Side-chain changes in a nanobody against L-rhamnose mutarotase

The target is a bacterial L-rhamnose mutarotase.

Target sequence: MLRKAFVMSVFPDSHDEYQRRHNPIWPELAEVLKNHGAHHYSIFLDKQRNLLFGYVEVESEARWEAIAQTDVCQRWWKHMGDVMPSNPDNSPISDALDPVFYLD

Starting nanobody, numbered sequentially rather than by an antibody scheme: ELQLVESGGGLVQAGGSLTVSCAASGDISSVYKMGWSRQAPGKERELVAEITRRGRTNYADTVKGRFTISRDNAKNTLYLQMNSLKPEDTAMYYCAAEYYSNLRLLYHWGQGTQVTVSG

The predicted pose of the binder on its target:
């Protein structure tokens, strides 16, 4: 599996709501993620800097990228737009992070 | 790029009412907070009112109970309803936004709209 990490932001007044919406996420979204080969998906919040650090293990880059084309993912992104900054296509503004260490 | 265009300023008698508007366009999906500041001649610019994307508001003490800020996210338009206007409310009113460019929080200001309260 490929390990992916990324950073996003959450609006300063929306930390609790972001967490509430992820506990749980929509069952339909969880199913899409699992069916596209996503595993061990975690998101961590830096409250001081309003940053979200995501980590996920994926079976395939292509299947991971295909999630964005699903109706469920597009609806989820629009749903999240009032709590986090987004691109014009509603995807979260994010940067990929480089791996620098791993211990099995 | 984010663009902010104010309108609705004008001349009004003391005790009257006026609504100023700010239309936002461009990179609006990353806007967190919008607000109004004002500057009278020879004075420093001061915050009047602000509202977050989720609707949390803050008002200057000098306008509480008289001014109402609101935001129509569908039209991407910010409003300031000003009631019980006083001559000391005379100022240039500026729209401002806090927005994200990449992961950085930035500020953008409009050109302003003049409000003049007579009598």
């Amino acid at each position: 599996m490929l390990r992916k990490a990324f950073v996003m932001s959450v609006f300063p007044d929306s930390h609790d709501e972001y967490q509430r919406r992820h506990n749980p996420i929509w069952p339909e979204l969880a199913e899409v993620l699992k069916n596209h080969g996503a595993h061990h998906y975690s998101i961590f919040l830096d409250k001081q800097r309003n940053l979200l650090f995501g980590y996920v293990e994926v079976e395939s880059e292509a299947r991971w990228e295909a999630i964005a084309q699903t109706d469920v993912c597009q609806r989820w992104w629009k749903h999240m737009g009032d709590v986090m900054p987004s691109n014009p296509d509603n995807s979260p503004i994010s940067d990929a992070l480089d791996p620098v260490f791993y211990l099995d | 790029e984010l663009q902010l265009v104010e309108s609705g300023g004008g001349l009004v008698q003391a005790g009257g009412s006026l609504t100023v508007s700010c239309a936002a366009s461009g990179d609006i999906s990353s806007v967190y907070k919008m607000g109004w500041s004002r500057q009278a001649p020879g004075k420093e610019r001061e915050l009047v009112a602000e509202i977050t994307r989720r609707g949390r508001t803050n008002y200057a003490d000098t306008v509480k109970g008289r001014f109402t800020i609101s935001r129509d996210n569908a039209k991407n338009t910010l409003y300031l309803q000003m009631n019980s206007l006083k001559p000391e409310d005379t100022a240039m009113y500026y729209c401002a936004a806090e927005y994200y460019s990449n992961l950085r929080l930035l500020y953008h200001w409009g050109q302003g709209t003049q409000v003049t309260v007579s009598g």

Every structure and every shift in binding described here is a computed prediction, not a measurement.

Round 1. Arg53Trp changes a CDR2 residue that lies against the target's Phe11 and Asp82 and hydrogen-bonds to the backbone of its Gly81. The substitution is predicted to reduce affinity for the target. The variant has no reliable binding pose, but a bulky, uncharged indole is plausibly a poor substitute for a flexible cation beside Asp82. The starting design remains the incumbent.

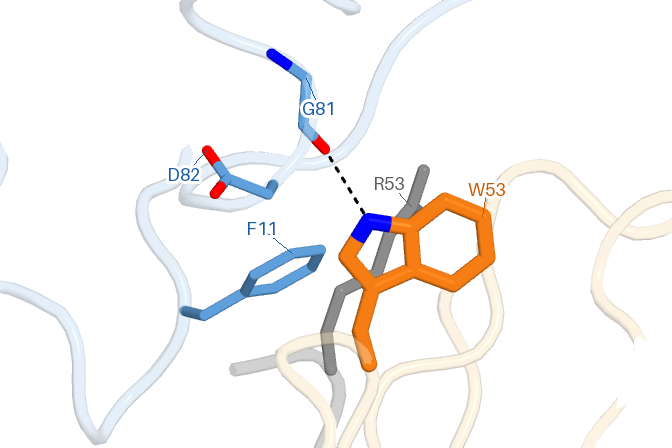
Arg53Trp is shown with target Phe11, Gly81 and Asp82, with the old side chain gray, the new one orange and target residues blue. Here and below, any dashes link polar atoms that lie close in one sampled model; the text goes by what most predictions agree on, which may be fewer bonds.

Round 2. Tyr32Asp replaces a CDR1 ring that rests on the target loop of Phe11, Pro12 and Asp13. With it installed, the nanobody is expected to prove a far inferior binder. The complex cannot be modelled with confidence. Aspartate probably gives up a broad packing surface while bringing a negative charge toward target Asp13.

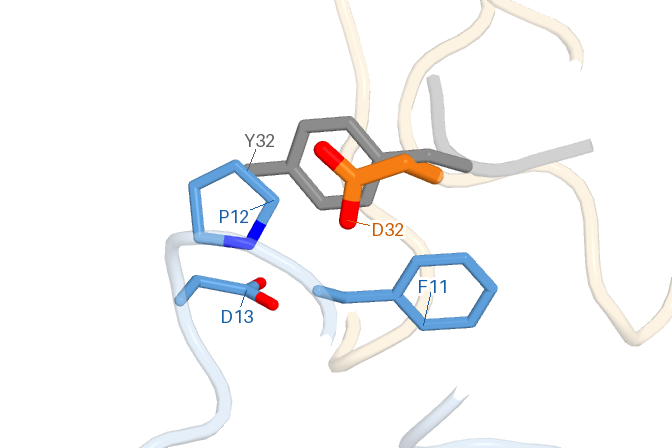
The Tyr32Asp variant is laid onto the earlier design's pose, beside target Phe11, Pro12 and Asp13.

Round 3. Val31Ile enlarges a CDR1 residue that only grazes target Phe11. When introduced into this binder, it improves predicted binding, and the variant becomes the incumbent. Ile31 makes the same marginal contact, so the contacts do not explain the gain. The extra carbon may help the binder's own loop to pack.

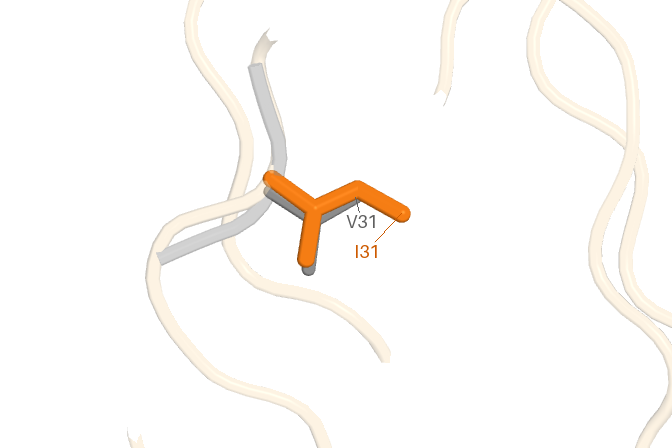
Val31Ile is shown with no target residue close enough to draw.

Round 4. Leu105Phe alters a CDR3 residue with no consistent hold on the target. If this change is made, the nanobody is predicted to bind worse, so leucine stays. Phe105 reaches target Phe11, Pro12 and Pro85, and its CDR3 neighbours Tyr100 and Leu103 also gain contacts. However, binder Ser29 loses its hydrogen bonds to target Ser86 and Asn87, which suggests that the cost in CDR1 outweighs the new packing.

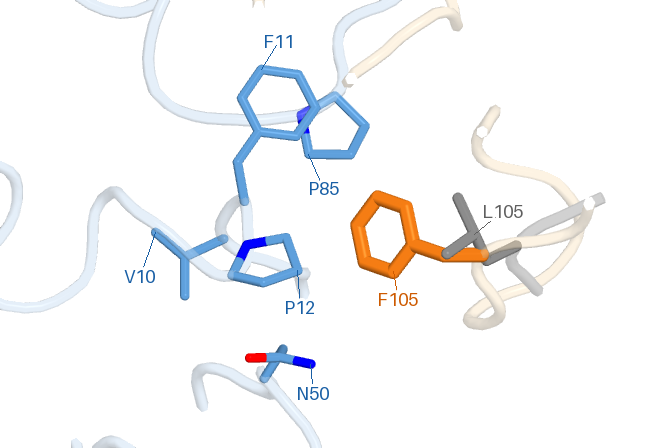
Leu105Phe is shown with target residues including Phe11, Pro12 and Pro85.

Round 5. Tyr32Asp, now made alongside Ile31, again removes the ring that covers target Phe11, Pro12 and Asp13. The substitution sharply reduces predicted affinity. Once more no trustworthy pose emerges, and isoleucine next door apparently cannot make up for the missing tyrosine.

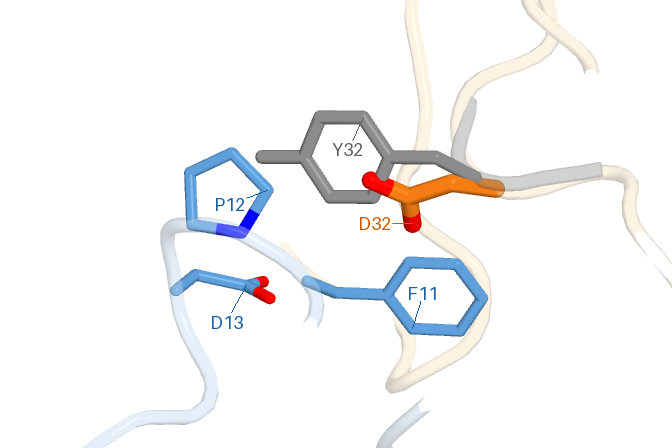
Tyr32Asp is shown beside target Phe11, Pro12 and Asp13.

Round 6. Ser29Tyr changes a CDR1 residue that touches target Ser86, pairs with it backbone to backbone, and also hydrogen-bonds to the main chain of Ser86 and Asn87. With tyrosine installed, the nanobody is expected to prove a roughly equivalent binder, and the incumbent stands. Tyr29 keeps the backbone pairing but trades the other hydrogen bonds for packing along target Ser86, Asn87 and Pro88. The loss and the gain seem to cancel.

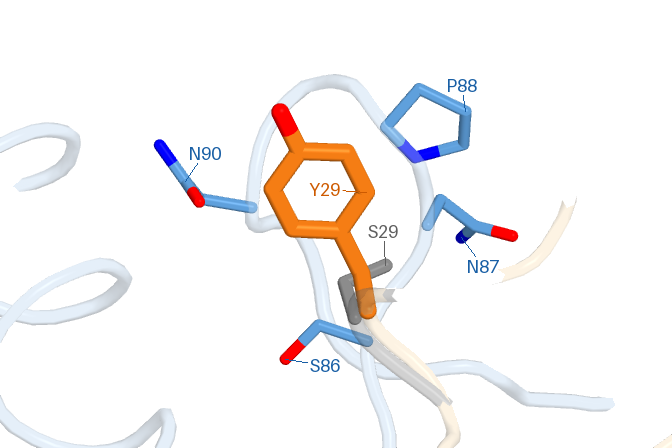
Ser29Tyr is shown with target Ser86, Asn87, Pro88 and Asn90.

Round 7. Tyr100Ser shrinks a CDR3 residue that presses on target Phe11 and Pro85. Introduced into the incumbent, it impairs predicted binding. Ser100 retains only Pro85, and although binder Leu105 picks up target Pro12, the binder's Ser29 loses hydrogen bonds and its Leu103 leaves target Asp95. The ring may therefore both bury nonpolar surface and help seat the other contacts.

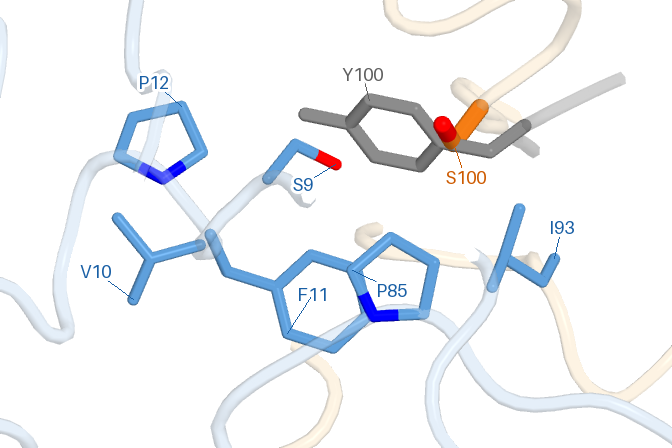
Tyr100Ser is shown with target residues including Ser9, Phe11, Pro85 and Ile93.

Round 8. Tyr100His puts a different ring in place of the tyrosine lying on target Phe11 and Pro85. If it is made, the nanobody is expected to bind worse. His100 keeps both partners, and binder Ser30 now meets Pro85 too, so the contacts alone do not account for the decline. Perhaps the smaller, more polar imidazole covers this hydrophobic patch less well.

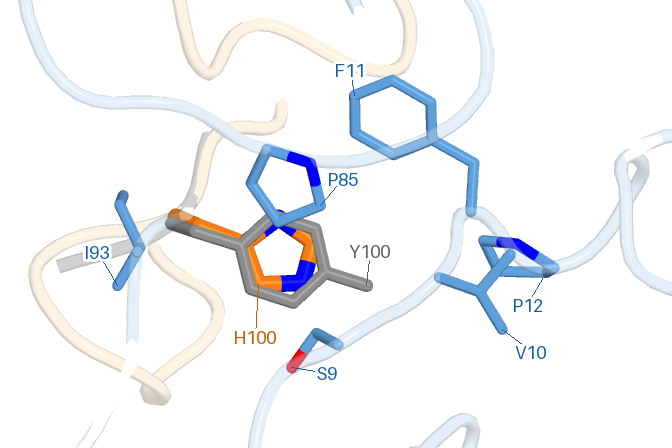
Tyr100His is shown with target residues including Phe11, Pro12 and Pro85.

Round 9. Arg54His changes a CDR2 residue that lies against target Glu17 and Asp82, close to the like charge of target Arg21. The substitution greatly reduces computed affinity. The variant cannot be placed reliably on the target. Histidine is shorter and mostly neutral, so it likely forfeits an attraction to the two carboxylates that outweighs any repulsion from Arg21.

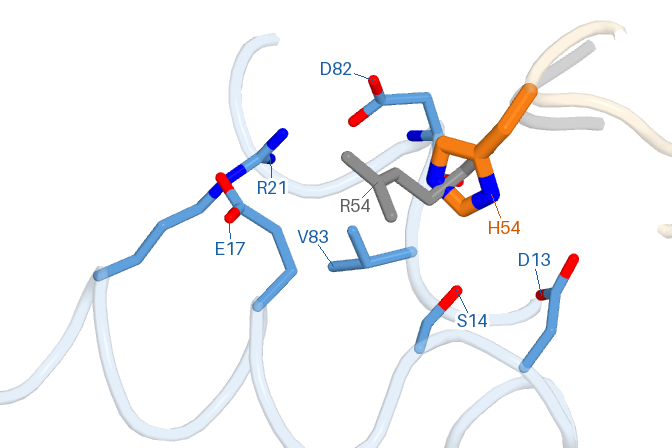
Arg54His is shown with target residues including Glu17, Arg21 and Asp82.

Round 10. Arg53Lys exchanges the arginine that contacts target Phe11, Asp82 and the Gly81 backbone. With lysine installed, the nanobody is predicted to be about as good a binder, and the incumbent keeps Arg53. Lys53 reproduces the packing and the hydrogen bond. Set beside the tryptophan result, this suggests that a long, flexible, positive side chain matters more than the guanidinium group itself.

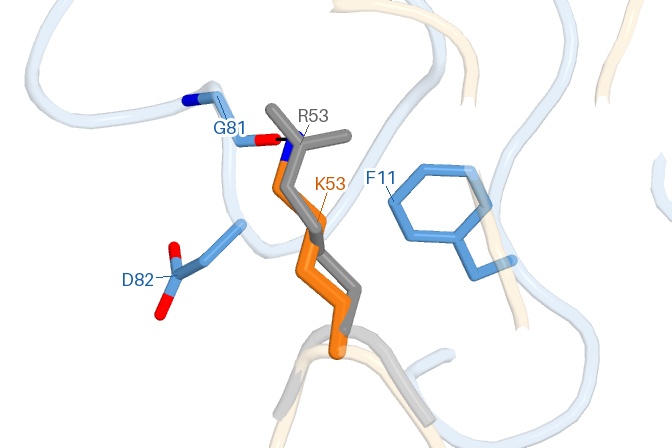
Arg53Lys is shown with target Phe11, Gly81 and Asp82.

Round 11. Ile31Tyr revisits the CDR1 position that just brushes target Phe11. When introduced, it severely impairs predicted binding. There is no dependable pose to inspect. Since valine and isoleucine are both accommodated with little target contact, tyrosine may be too large for this spot and distort the loop that carries binder Tyr32.

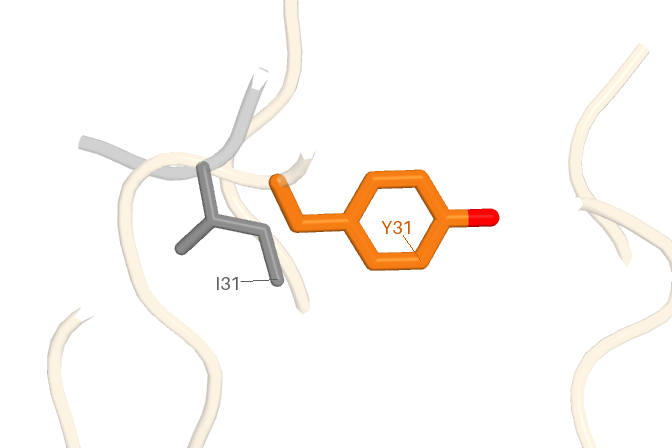
Ile31Tyr is shown with no target residue near enough to draw.

Round 12. Ser30Arg lengthens a CDR1 residue that only skims target Phe11, Pro85, Ser86 and Ile93. If this change is made, the nanobody is predicted to bind better, and Arg30 joins Ile31 in the incumbent. The arginine hydrogen-bonds to target Asn87 and lies against Ile93. Reach is the likely advantage, as arginine offers both a nonpolar stem and a polar tip at distances serine cannot span.

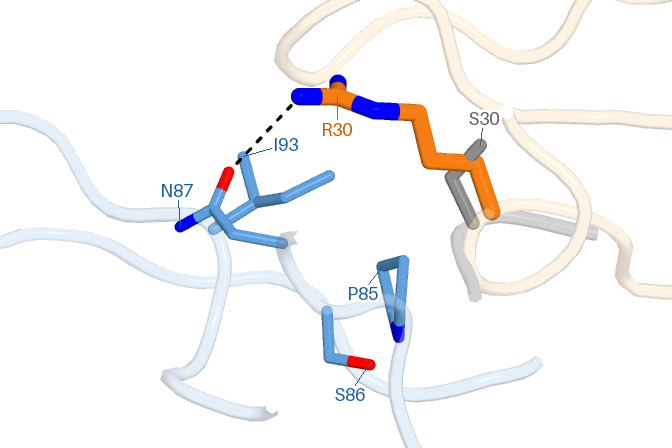
Ser30Arg is shown with target Pro85, Ser86, Asn87 and Ile93.

Round 13. Tyr32Thr puts a small, neutral residue where the CDR1 ring meets target Phe11, Pro12 and Asp13. The substitution is predicted to reduce affinity steeply. No convincing complex is obtained. Because uncharged threonine suffers as aspartate does, loss of the ring is a likelier common cause than charge repulsion.

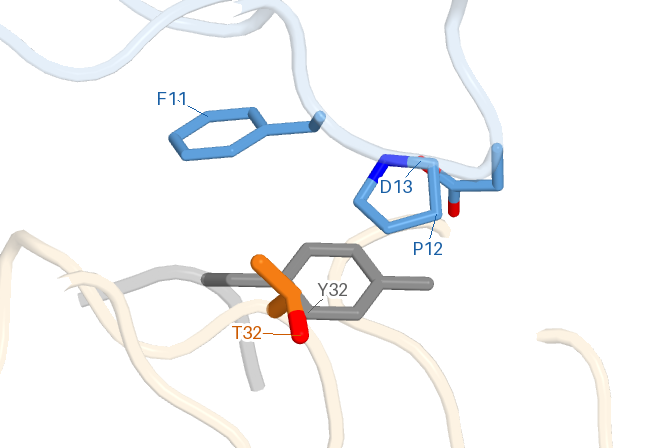
Tyr32Thr is shown beside target Phe11, Pro12 and Asp13.

Round 14. Ser29Asn changes the CDR1 serine, whose hydrogen bonds in this incumbent go only to the backbone of target Ser86. With asparagine installed, the nanobody is expected to prove a superior binder, and the change is carried forward. Asn29 preserves the backbone pairing, nestles against Ser86 and hydrogen-bonds to the main chain of target Asn87. Its amide probably adds some packing while still supplying a polar contact, a combination that tyrosine lacks here.

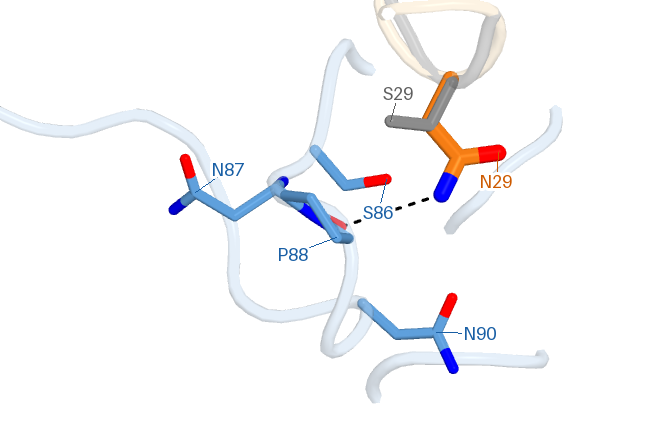
Ser29Asn is shown with target Ser86, Asn87, Pro88 and Asn90.

Round 15. Arg54Val replaces the CDR2 arginine that touches target Glu17 and now forms a salt bridge with target Asp82. Introduced into this binder, it strongly impairs predicted binding. Val54 makes no lasting contact, binder Thr52 loses its hydrogen bond to target Asp13, and binder Arg53 lets go of target Gly81 and Asp82. A new contact between binder Leu103 and target Ile93 does not compensate. Arg54 appears to anchor much of CDR2, which would also fit the histidine result.

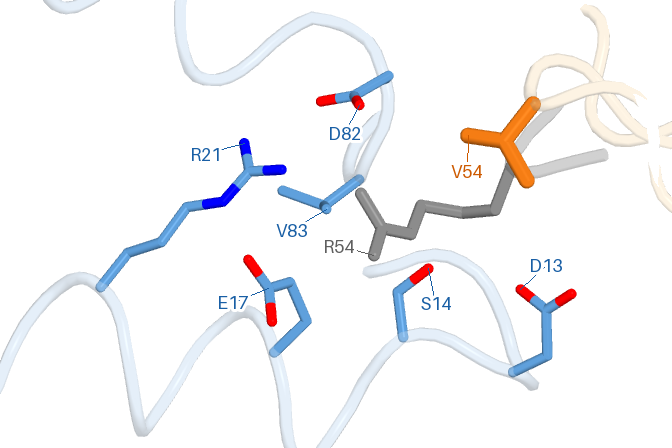
Arg54Val is shown with target residues including Asp13, Glu17, Arg21 and Asp82.

Round 16. Leu105Phe is now made in an incumbent carrying Asn29, Arg30 and Ile31, where the CDR3 leucine lightly touches target Pro12. If it is made here, the nanobody is predicted to bind better, and the variant becomes the incumbent. Phe105 covers target Phe11, Pro12 and Pro85, while binder Tyr100 trades target Phe11 for Ile93 and binder Leu103 trades target Met8 for Leu51. Unlike in round 4, CDR1 keeps its hydrogen bonds. Asn29, Arg30 or both may let that loop hold on as CDR3 adjusts, although their roles cannot be separated.

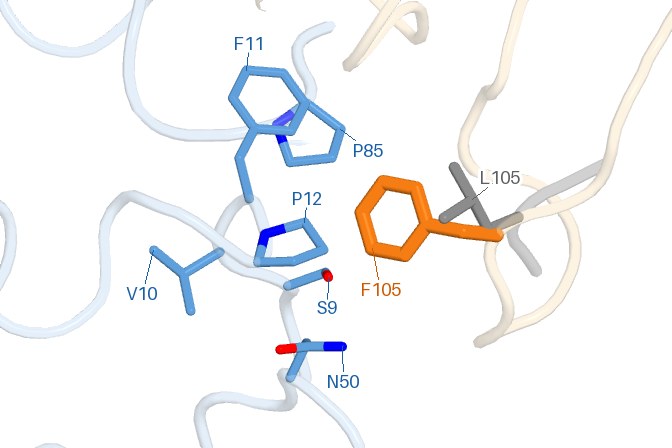
Leu105Phe is shown with target residues including Ser9, Phe11, Pro12 and Pro85.

Round 17. Arg53Glu reverses the charge of the CDR2 residue that engages target Phe11, Gly81 and Asp82. The substitution greatly reduces predicted affinity. Glu53 finds no stable partner and the nanobody shifts, breaking the hydrogen bonds of its Asn29 and the packing of its Arg30. New contacts, including a salt bridge from binder Lys33 to target Asp13, do not make up the loss. Repulsion from Asp82 is the likely trigger.

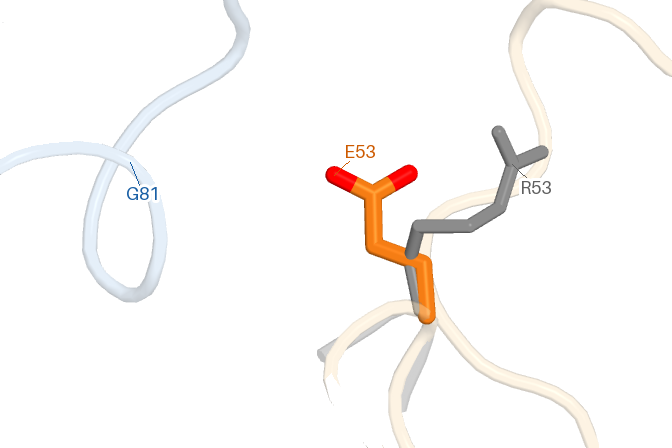
Arg53Glu is shown near target Gly81, with the old binder laid onto the new pose.

The best design of the series is the round 16 incumbent, which carries Ser29Asn, Ser30Arg, Val31Ile and Leu105Phe. It is predicted to bind far better than the starting nanobody, and its interface is modelled with confidence.

Final sequence: ELQLVESGGGLVQAGGSLTVSCAASGDINRIYKMGWSRQAPGKERELVAEITRRGRTNYADTVKGRFTISRDNAKNTLYLQMNSLKPEDTAMYYCAAEYYSNLRFLYHWGQGTQVTVSG

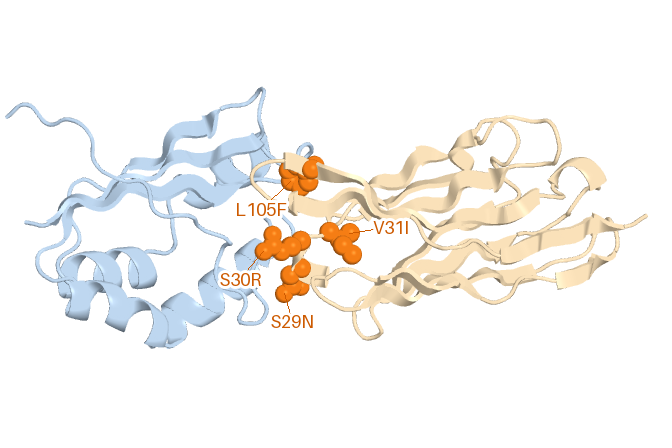
The whole final complex is shown with the target pale blue, the binder pale orange and the side chains that differ from the start as orange spheres.

Against this target, the predictions favor aromatic cover of the surface around its Phe11, Pro12 and Pro85. The binder supplies this with Tyr32, Tyr100 and Phe105, though Phe105 helps only in the background where CDR1 keeps its hydrogen bonds. Facing target Asp82 and Glu17, they favor long, positive side chains: arginine or lysine at binder position 53, and arginine at 54. In CDR1, they favor asparagine at 29 to bond with the backbone of target Ser86 and Asn87, arginine at 30 to reach target Ile93, and the aliphatic isoleucine at 31.

The predictions argue most strongly against small polar residues at binder position 32, tyrosine at 31, a negative charge at 53, and histidine or valine at 54. Tryptophan at 53 and serine or histidine at 100 carry smaller but clear predicted costs.